Student: One lysine on a helix of the target, an archaeal DUF3368 domain-containing protein, stands out for its hydrogen bonds to the light-chain CDR3 of this antibody Fv.

The target is: MKPLIFDATPLIYLGKINFIEKITHFPEEKYTPESVYNEVVVEGKKSGYSEVYLIEKIITKGIINIKMPTNKQYLSHLKENSKIHNGDAQVLALASELYGIALLDDEEARGMAEIEGIEHHGTIYLLLRMKKMGLLTKEETINGLNEMLHNGWRCSTELYAEILKNLQYNIGLTQQ

The starting Fv is: VH: EVTLKESGPALVKPTQTLTLTCTFSGFSLSTSHVAVGWIRQPPGKALEWLANIYWFGVKVYNPSLKNRLTISKDTSKNQVVLTMTNMDPVDTATYYCAREYNGGIDVWGQGTMVTVSS VL: DIQMTQSPSSLSASVGDRVTITCLASEDIYDYVAWYQQKPGKAPKLLIYAADTLESGVPSRFSGSGSGTDYTLTISSLQPEDFATYYCQQDYKFPYTFGGGTKVEIK

Backbone model:
Amino acid sequence: MKPLIFDATPLIYLGKINFIEKITHFPEEKYTPESVYNEVVVEGKKSGYSEVYLIEKIITKGIINIKMPTNKQYLSHLKENSKIHNGDAQVLALASELYGIALLDDEEARGMAEIEGIEHHGTIYLLLRMKKMGLLTKEETINGLNEMLHNGWRCSTELYAEILKNLQYNIGLTQQ
Amino acid sequence: EVTLKESGPALVKPTQTLTLTCTFSGFSLSTSHVAVGWIRQPPGKALEWLANIYWFGVKVYNPSLKNRLTISKDTSKNQVVLTMTNMDPVDTATYYCAREYNGGIDVWGQGTMVTVSS
Amino acid sequence: DIQMTQSPSSLSASVGDRVTITCLASEDIYDYVAWYQQKPGKAPKLLIYAADTLESGVPSRFSGSGSGTDYTLTISSLQPEDFATYYCQQDYKFPYTFGGGTKVEIK
Repeated sequence: MKPLIFDATPLIYLGKINFIEKITHFPEEKYTPESVYNEVVVEGKKSGYSEVYLIEKIITKGIINIKMPTNKQYLSHLKENSKIHNGDAQVLALASELYGIALLDDEEARGMAEIEGIEHHGTIYLLLRMKKMGLLTKEETINGLNEMLHNGWRCSTELYAEILKNLQYNIGLTQQ
Repeated sequence: EVTLKESGPALVKPTQTLTLTCTFSGFSLSTSHVAVGWIRQPPGKALEWLANIYWFGVKVYNPSLKNRLTISKDTSKNQVVLTMTNMDPVDTATYYCAREYNGGIDVWGQGTMVTVSS
Repeated sequence: DIQMTQSPSSLSASVGDRVTITCLASEDIYDYVAWYQQKPGKAPKLLIYAADTLESGVPSRFSGSGSGTDYTLTISSLQPEDFATYYCQQDYKFPYTFGGGTKVEIK
């Protein structure tokens, strides 16, 4: 199985909607780089976000492990040739090095993943996967999606309507 | 066994800069989820958190003192250094170096008393 | 900054007594609470973190509870070595802040 490499956005939004502990049921090895820890935990404590506790707990339990990419030249390449910030670059470099899946939502980072041939998914993939695995009901999945949107997570109106339609017919999106 | 020990002057004159060194053993600051920080306690008063430095080099300061504080590390020497400028008699306190690990400040140094007077 | 209001400021108790110390945060802190014991001339010692999790090596007579803004340290049967000053601390939001302390004295 390919390991999962978490960017800040999936961790933050799964934390905000109180679903982050459900990733314990995912069989893959799970990693996040140090810059993501800084963003969600250290910077989160400067602002006082309640989801920080849940995210920190998942890391301290060893469910998600902190790991840095070792190829510093490749990391520099990603930073120099794109508008992506340091956290996204670390996620992409680590995913490439581990032959894993980058979990990130930023459009620039996803574009770089396509260019570099790095497998990637967004936060919505995790939510729909939880529903397919029976960890969430249809109603819980829809409520979680709406809660993410209310907290500032974005998707197109077309994607939102498609997700609702698939959930109404119980058609999974987990193969994306 | 994890230990931390503070070193620095016991007496400082007003306006001088205080430099305190924390030397630790039994862990490396390059270990994940570890921060080393400083807390002070004026005689007979409550504890006041000053600063943390994380294993990946990020620094966080108490905002009330941020213009006076500098924290740094030397991972090869197992040391963390606190510098505090423009000392005043109200800064008289015991200064503790401590490790934050797994959601708590789990190991403290013995503390060093710093007196600020003419 | 989050203020931690600790009560009582002091109490007198006998060996074997049940002791309860409370800490009130100025806003919700979501179980981001640690409790420390400090004896005269010594550094603080961590007892409890995450509101209710006992630090390794700490006797089971110590326990933590609470939620939201209200948190409690309980010593179920006070021992001679428990006469000390106790502090709560929040690690929810920087700057970390401590309560004013509770001195537990021999009756």

How should I read the mutants?

Tutor: All structures and binding changes here are computed predictions, not observations. Numbering is sequential along each chain, with no antibody scheme, and your lysine is target Lys45. Each mutant is compared with the current lead, initially the starting Fv.

Student: Light-chain Tyr92 lies against target Gly48, Tyr49 and Ser50 and hydrogen-bonds to the Gly48 backbone. What does Tyr92Lys do?

Tutor: Predicted binding is improved, and this becomes the current lead. Lysine keeps the hydrogen bond and contact with Gly48 but gives up Tyr49 and Ser50. The ring seems dispensable, though the contacts do not explain the gain.

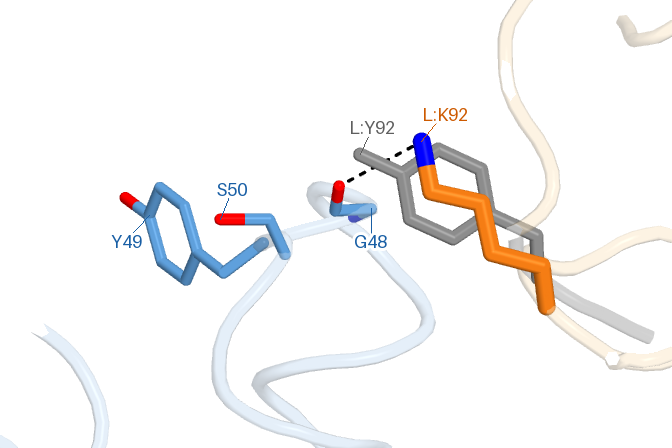
Light-chain Tyr92Lys by target Gly48, Tyr49 and Ser50, with the old side chain gray, the new one orange and target residues blue. Dashes in these pictures mark polar contacts in a single prediction; the text goes by what most predictions agree on, which may be fewer bonds.

Student: Its neighbor, light-chain Lys93, touches target Gly48. How does Lys93Ile fare?

Tutor: It ranks worse, so Lys93 stays. Isoleucine still meets Gly48, but light-chain Lys92 loses its hold on that residue, and light-chain Tyr32 loses its hydrogen bond to the target Val52 backbone. The branched side chain may shift the loop.

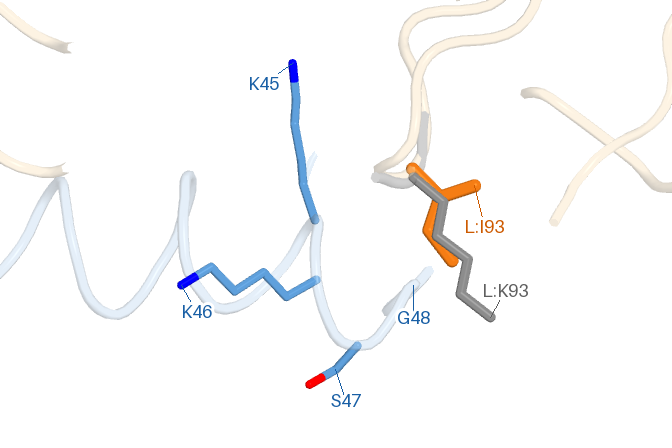
Light-chain Lys93Ile by target Lys45, Lys46, Ser47 and Gly48.

Student: Heavy-chain Val58 rests on target Asn38. What about Val58Gln?

Tutor: Predicted binding is essentially unchanged, and valine is retained. Glutamine keeps the contact and adds hydrogen bonds to target Asn38 and Glu43. These may only repay the cost of taking polar groups out of water.

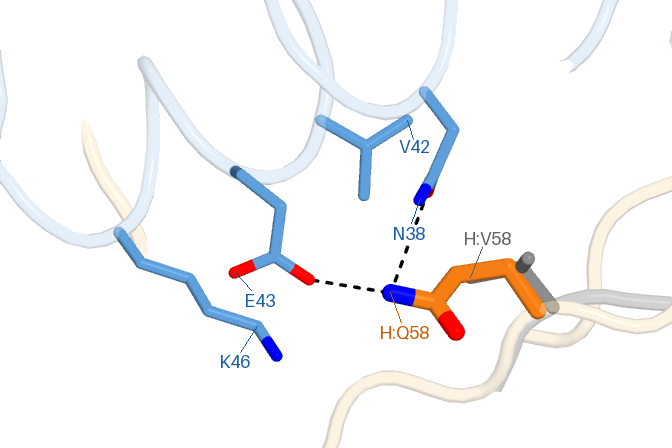
Heavy-chain Val58Gln with target Asn38, Val42, Glu43 and Lys46.

Student: Heavy-chain Trp55 hydrogen-bonds to target Glu34 and leans on Tyr37 and Ile66. What happens with Trp55Gln?

Tutor: The mutant is far inferior by the score and is set aside. It has no reliable placement on the target, so its contacts cannot be read. Glutamine can donate a hydrogen bond, but presumably cannot replace the broad nonpolar face of the indole.

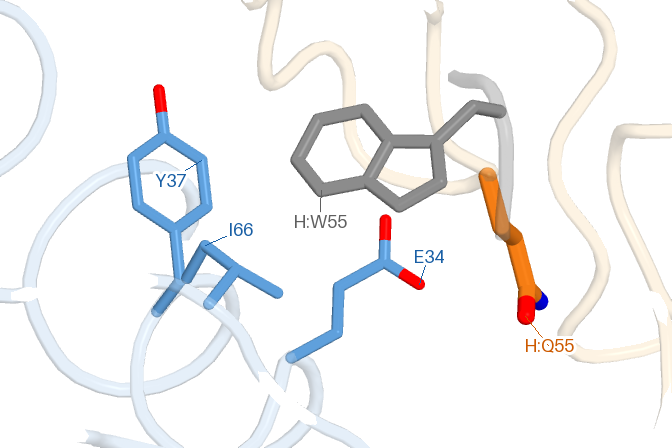
Heavy-chain Trp55Gln with target Glu34, Tyr37 and Ile66.

Student: In the current lead, heavy-chain His33 touches target Ile59 and Ile66. And His33Gly?

Tutor: Predicted affinity decreases sharply, so histidine stays. The model finds no convincing complex. Glycine may leave a gap beside the isoleucines, or make the heavy-chain CDR1 too flexible.

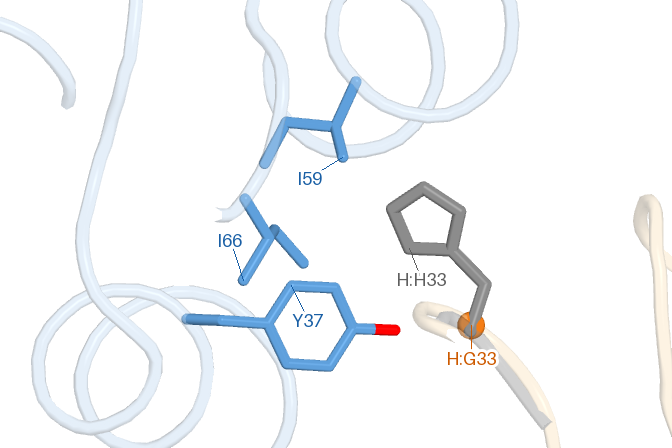
Heavy-chain His33Gly, overlaid on the lead's pose, with target Tyr37, Ile59 and Ile66.

Student: Heavy-chain Gly103, in CDR3, has no consistent contact with the target. What does Gly103Met do?

Tutor: It ranks better and joins light-chain Lys92 in the current lead. Methionine reaches target Tyr53, Glu56 and Lys57. Its flexible, nonpolar side chain probably suits the ring and the carbon stretches of the charged residues on this helix. Nearby contacts shift too: light-chain Asp31 takes over from Tyr30 against target Tyr53, and light-chain Tyr32 settles against target Lys45 and Val52.

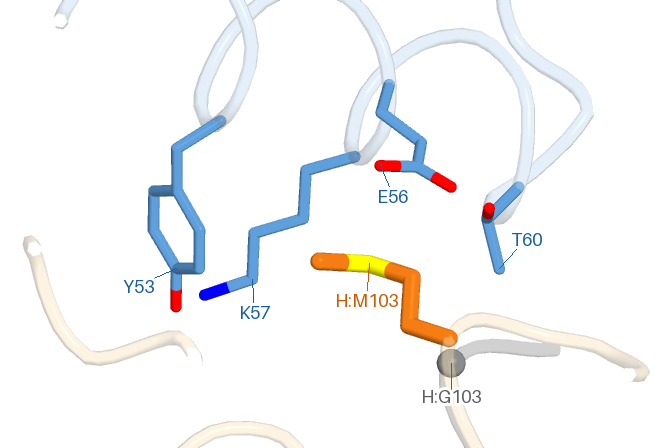
Heavy-chain Gly103Met with target Tyr53, Glu56, Lys57 and Thr60.

Student: Light-chain Lys93 now lies along target Ser47 and Gly48. How does Lys93Ser compare?

Tutor: It ranks about the same and is not carried forward. Serine only grazes target Lys45 and Gly48, and light-chain Lys92 no longer nestles against Gly48. Since serine is tolerated, isoleucine's problem is more likely its shape than the missing charge.

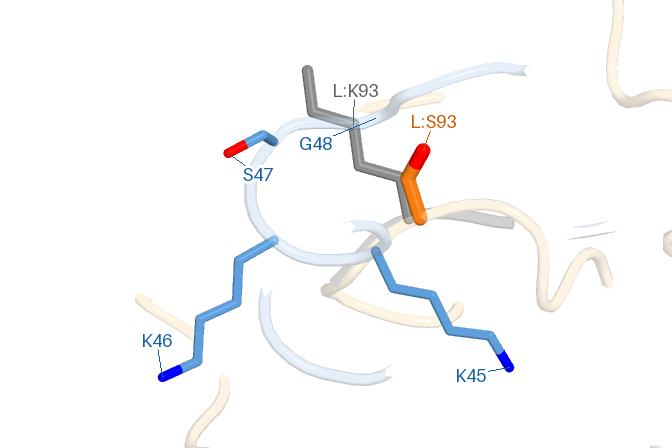
Light-chain Lys93Ser by target Lys45, Lys46, Ser47 and Gly48.

Student: Light-chain Tyr32 contacts target Lys45, Val52 and Tyr53, with hydrogen bonds to Glu56 and the backbone of Val52 and Tyr53. What about Tyr32Trp?

Tutor: By the model, this mutant is much less likely to bind, and Tyr32 stays. No dependable pose emerges. Tryptophan is aromatic too, but it lacks the hydroxyl and may be too bulky for this spot.

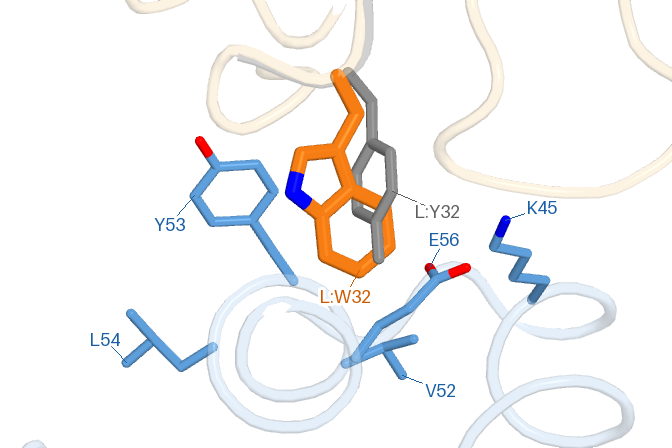
Light-chain Tyr32Trp, overlaid on the lead's pose, with target Lys45, Val52, Tyr53 and Glu56.

Student: Heavy-chain Phe56 covers target Glu34, Tyr37 and Asn38. What follows from Phe56Gly?

Tutor: Predicted binding is greatly reduced, and the substitution is dropped. The Fv's position becomes uncertain. Phe56 and Trp55 probably form a joint aromatic surface against this helix, which glycine would break up while also loosening the loop.

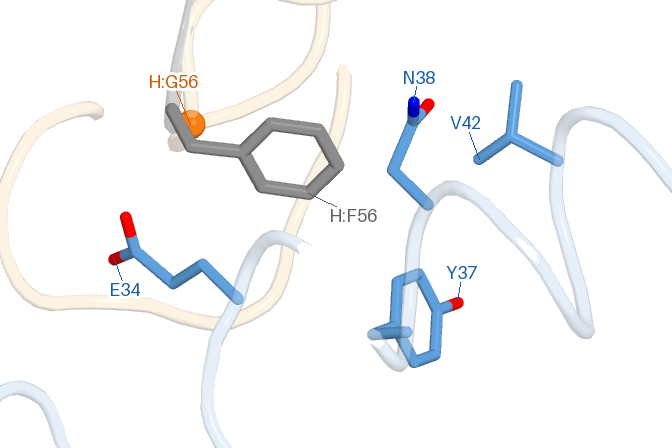
Heavy-chain Phe56Gly, overlaid on the lead's pose, with target Glu34, Tyr37, Asn38 and Val42.

Student: Back at light-chain Tyr32, among target Lys45, Val52, Tyr53 and Glu56, how does Tyr32Gln do?

Tutor: It ranks far worse, leaving the current lead as it is. The model cannot settle on a binding mode. A polar tip without the rigid ring is apparently not enough.

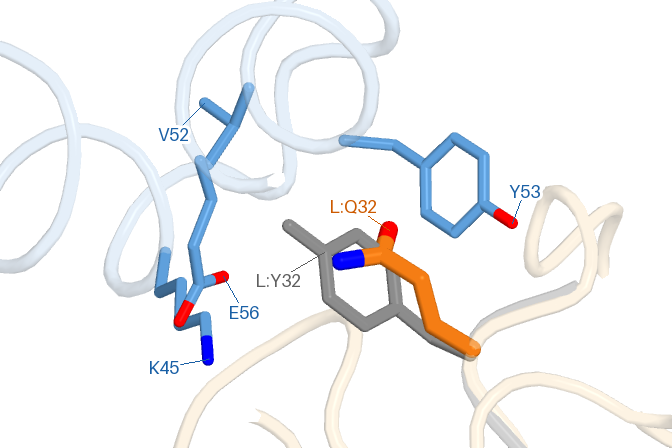
Light-chain Tyr32Gln, overlaid on the lead's pose, with target Lys45, Val52, Tyr53 and Glu56.

Student: And light-chain Tyr32Ser, which offers a hydroxyl to those same neighbors?

Tutor: Predicted affinity decreases steeply, so tyrosine remains. There is no trustworthy pose to inspect, but serine is probably too short to put its hydroxyl where tyrosine's sits, and it has no ring to fill the space.

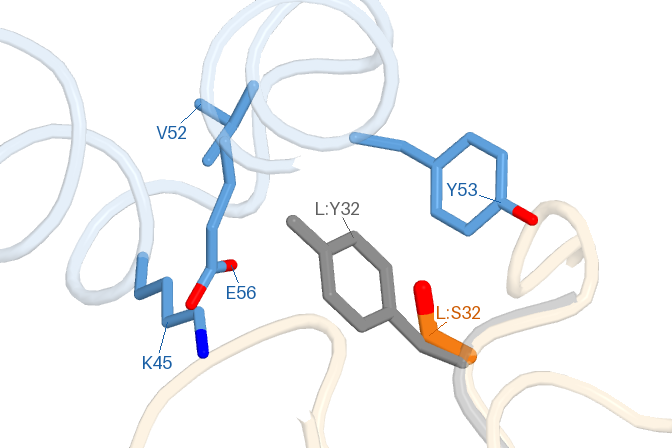
Light-chain Tyr32Ser, overlaid on the lead's pose, with target Lys45, Val52, Tyr53 and Glu56.

Student: Heavy-chain His33 still meets target Ile59 and Ile66. What does His33Gly do with heavy-chain Met103 present?

Tutor: It is again far inferior by the score and is discarded. The complex is as poorly defined as before, so the methionine's contacts do not seem to compensate for this loss.

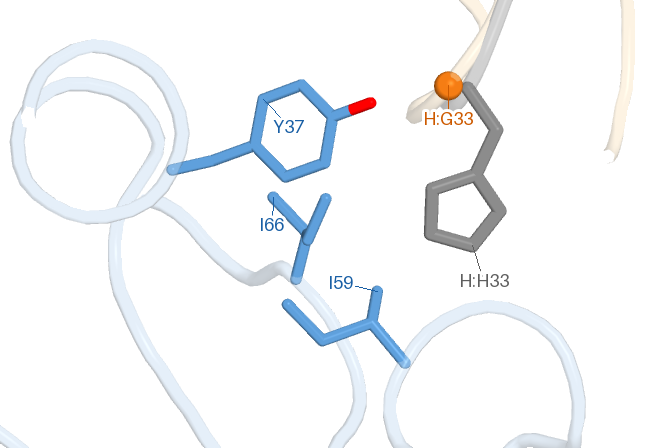
Heavy-chain His33Gly, overlaid on the lead's pose, by target Tyr37, Ile59 and Ile66.

Student: Light-chain Tyr30 sits against target Ser50. What about Tyr30Phe?

Tutor: Predicted binding is strongly reduced, and Tyr30 is kept. The mutant cannot be placed with confidence. Only a hydroxyl is removed, and it has no modelled hydrogen bond to the target, so the contacts leave this result unexplained.

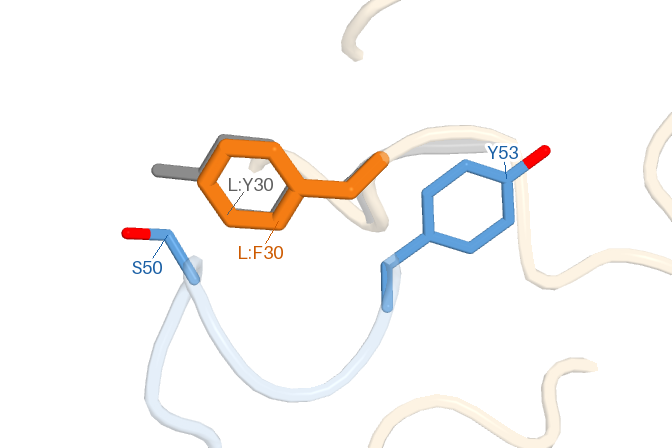
Light-chain Tyr30Phe, overlaid on the lead's pose, with target Ser50 and Tyr53.

Student: Light-chain Asp91 hydrogen-bonds through its backbone to target Lys45. How does Asp91Gly fare?

Tutor: Predicted affinity increases, and the substitution enters the current lead. Glycine only brushes Lys45, and light-chain Tyr32 loses its hydrogen bond to the target Tyr53 backbone, so the contacts do not account for the gain. Perhaps glycine relieves loop strain or removes an awkwardly placed charge.

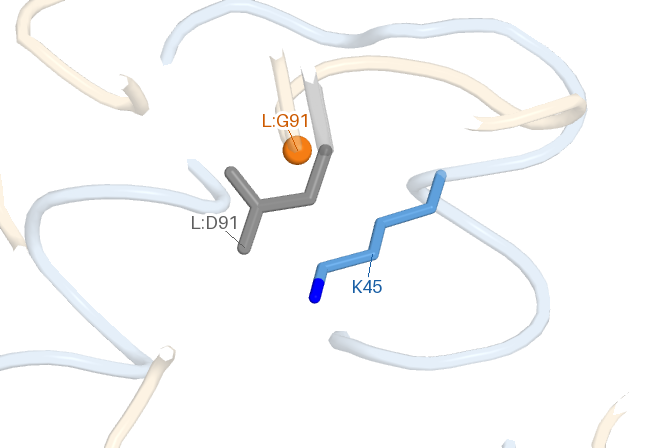
Light-chain Asp91Gly beside target Lys45.

Student: Heavy-chain His33 now touches just target Ile66. What does His33Leu do?

Tutor: The score barely separates it from the current lead, which keeps histidine. Leucine meets target Tyr37, Ile59 and Thr60, and light-chain Tyr32 regains its bond to the Tyr53 backbone. However, heavy-chain Glu100 loses a salt bridge to target Lys45, and heavy-chain Asn102 leaves target Thr60. The gains and losses may cancel. Taken with glycine, this suggests the position needs bulk more than histidine itself.

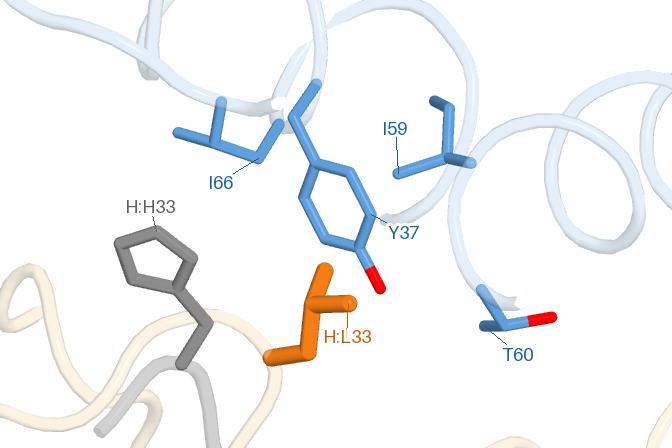
Heavy-chain His33Leu with target Tyr37, Ile59, Thr60 and Ile66.

Student: Light-chain Tyr32 currently touches target Lys45, Val52 and Tyr53 and hydrogen-bonds to Glu56. And Tyr32Asp?

Tutor: That mutant ranks far worse and is not adopted. Its binding mode is unresolved. Aspartate might repel Glu56, but neutral replacements also fare badly, so the likelier common cause is losing a ring and hydroxyl that fit together.

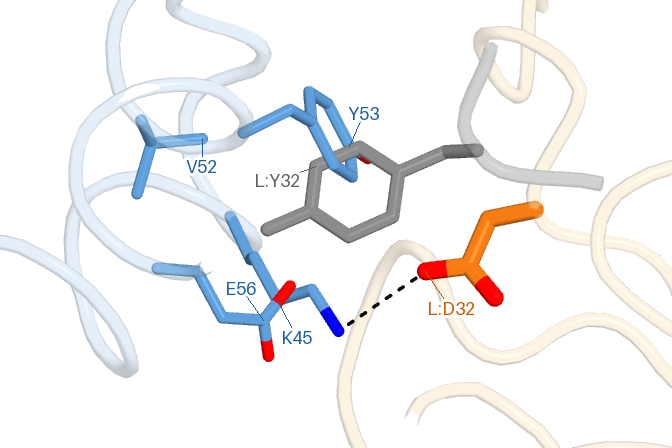
Light-chain Tyr32Asp with target Lys45, Val52, Tyr53 and Glu56.

Student: Which design comes out best overall?

Tutor: The one combining light-chain Tyr92Lys and Asp91Gly with heavy-chain Gly103Met. It is far superior to the start by the score, and its interface is predicted with confidence.

Its sequence is: VH: EVTLKESGPALVKPTQTLTLTCTFSGFSLSTSHVAVGWIRQPPGKALEWLANIYWFGVKVYNPSLKNRLTISKDTSKNQVVLTMTNMDPVDTATYYCAREYNMGIDVWGQGTMVTVSS VL: DIQMTQSPSSLSASVGDRVTITCLASEDIYDYVAWYQQKPGKAPKLLIYAADTLESGVPSRFSGSGSGTDYTLTISSLQPEDFATYYCQQGKKFPYTFGGGTKVEIK

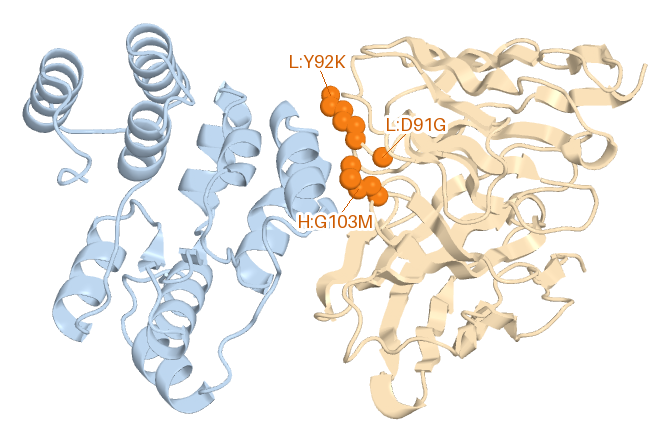
The whole final complex, with the target pale blue, the Fv pale orange and side chains that differ from the start as orange spheres.

Student: So what does this target want from a binder?

Tutor: The predictions favor aromatic side chains against its helices: heavy-chain Trp55 and Phe56 over target Glu34 and Tyr37, and light-chain Tyr32 among target Lys45, Val52, Tyr53 and Glu56, with light-chain Tyr30 beside Ser50. In the modelled complex, target Lys45 is also held by heavy-chain Glu100 and light-chain Phe94 and Tyr96, though no mutant tests them.

Around that core, they favor methionine at heavy-chain 103 to reach the helix, and some bulk, histidine or leucine, at heavy-chain 33. In the light-chain CDR3, they prefer glycine at 91 and lysine at 92, and accept lysine or serine at 93. Extra hydrogen bonds from heavy-chain 58 bring no clear benefit. They argue against isoleucine at light-chain 93, glycine at heavy-chain 33, stripping the rings from heavy-chain 55 or 56, and replacing light-chain Tyr30 or Tyr32, even with another aromatic residue.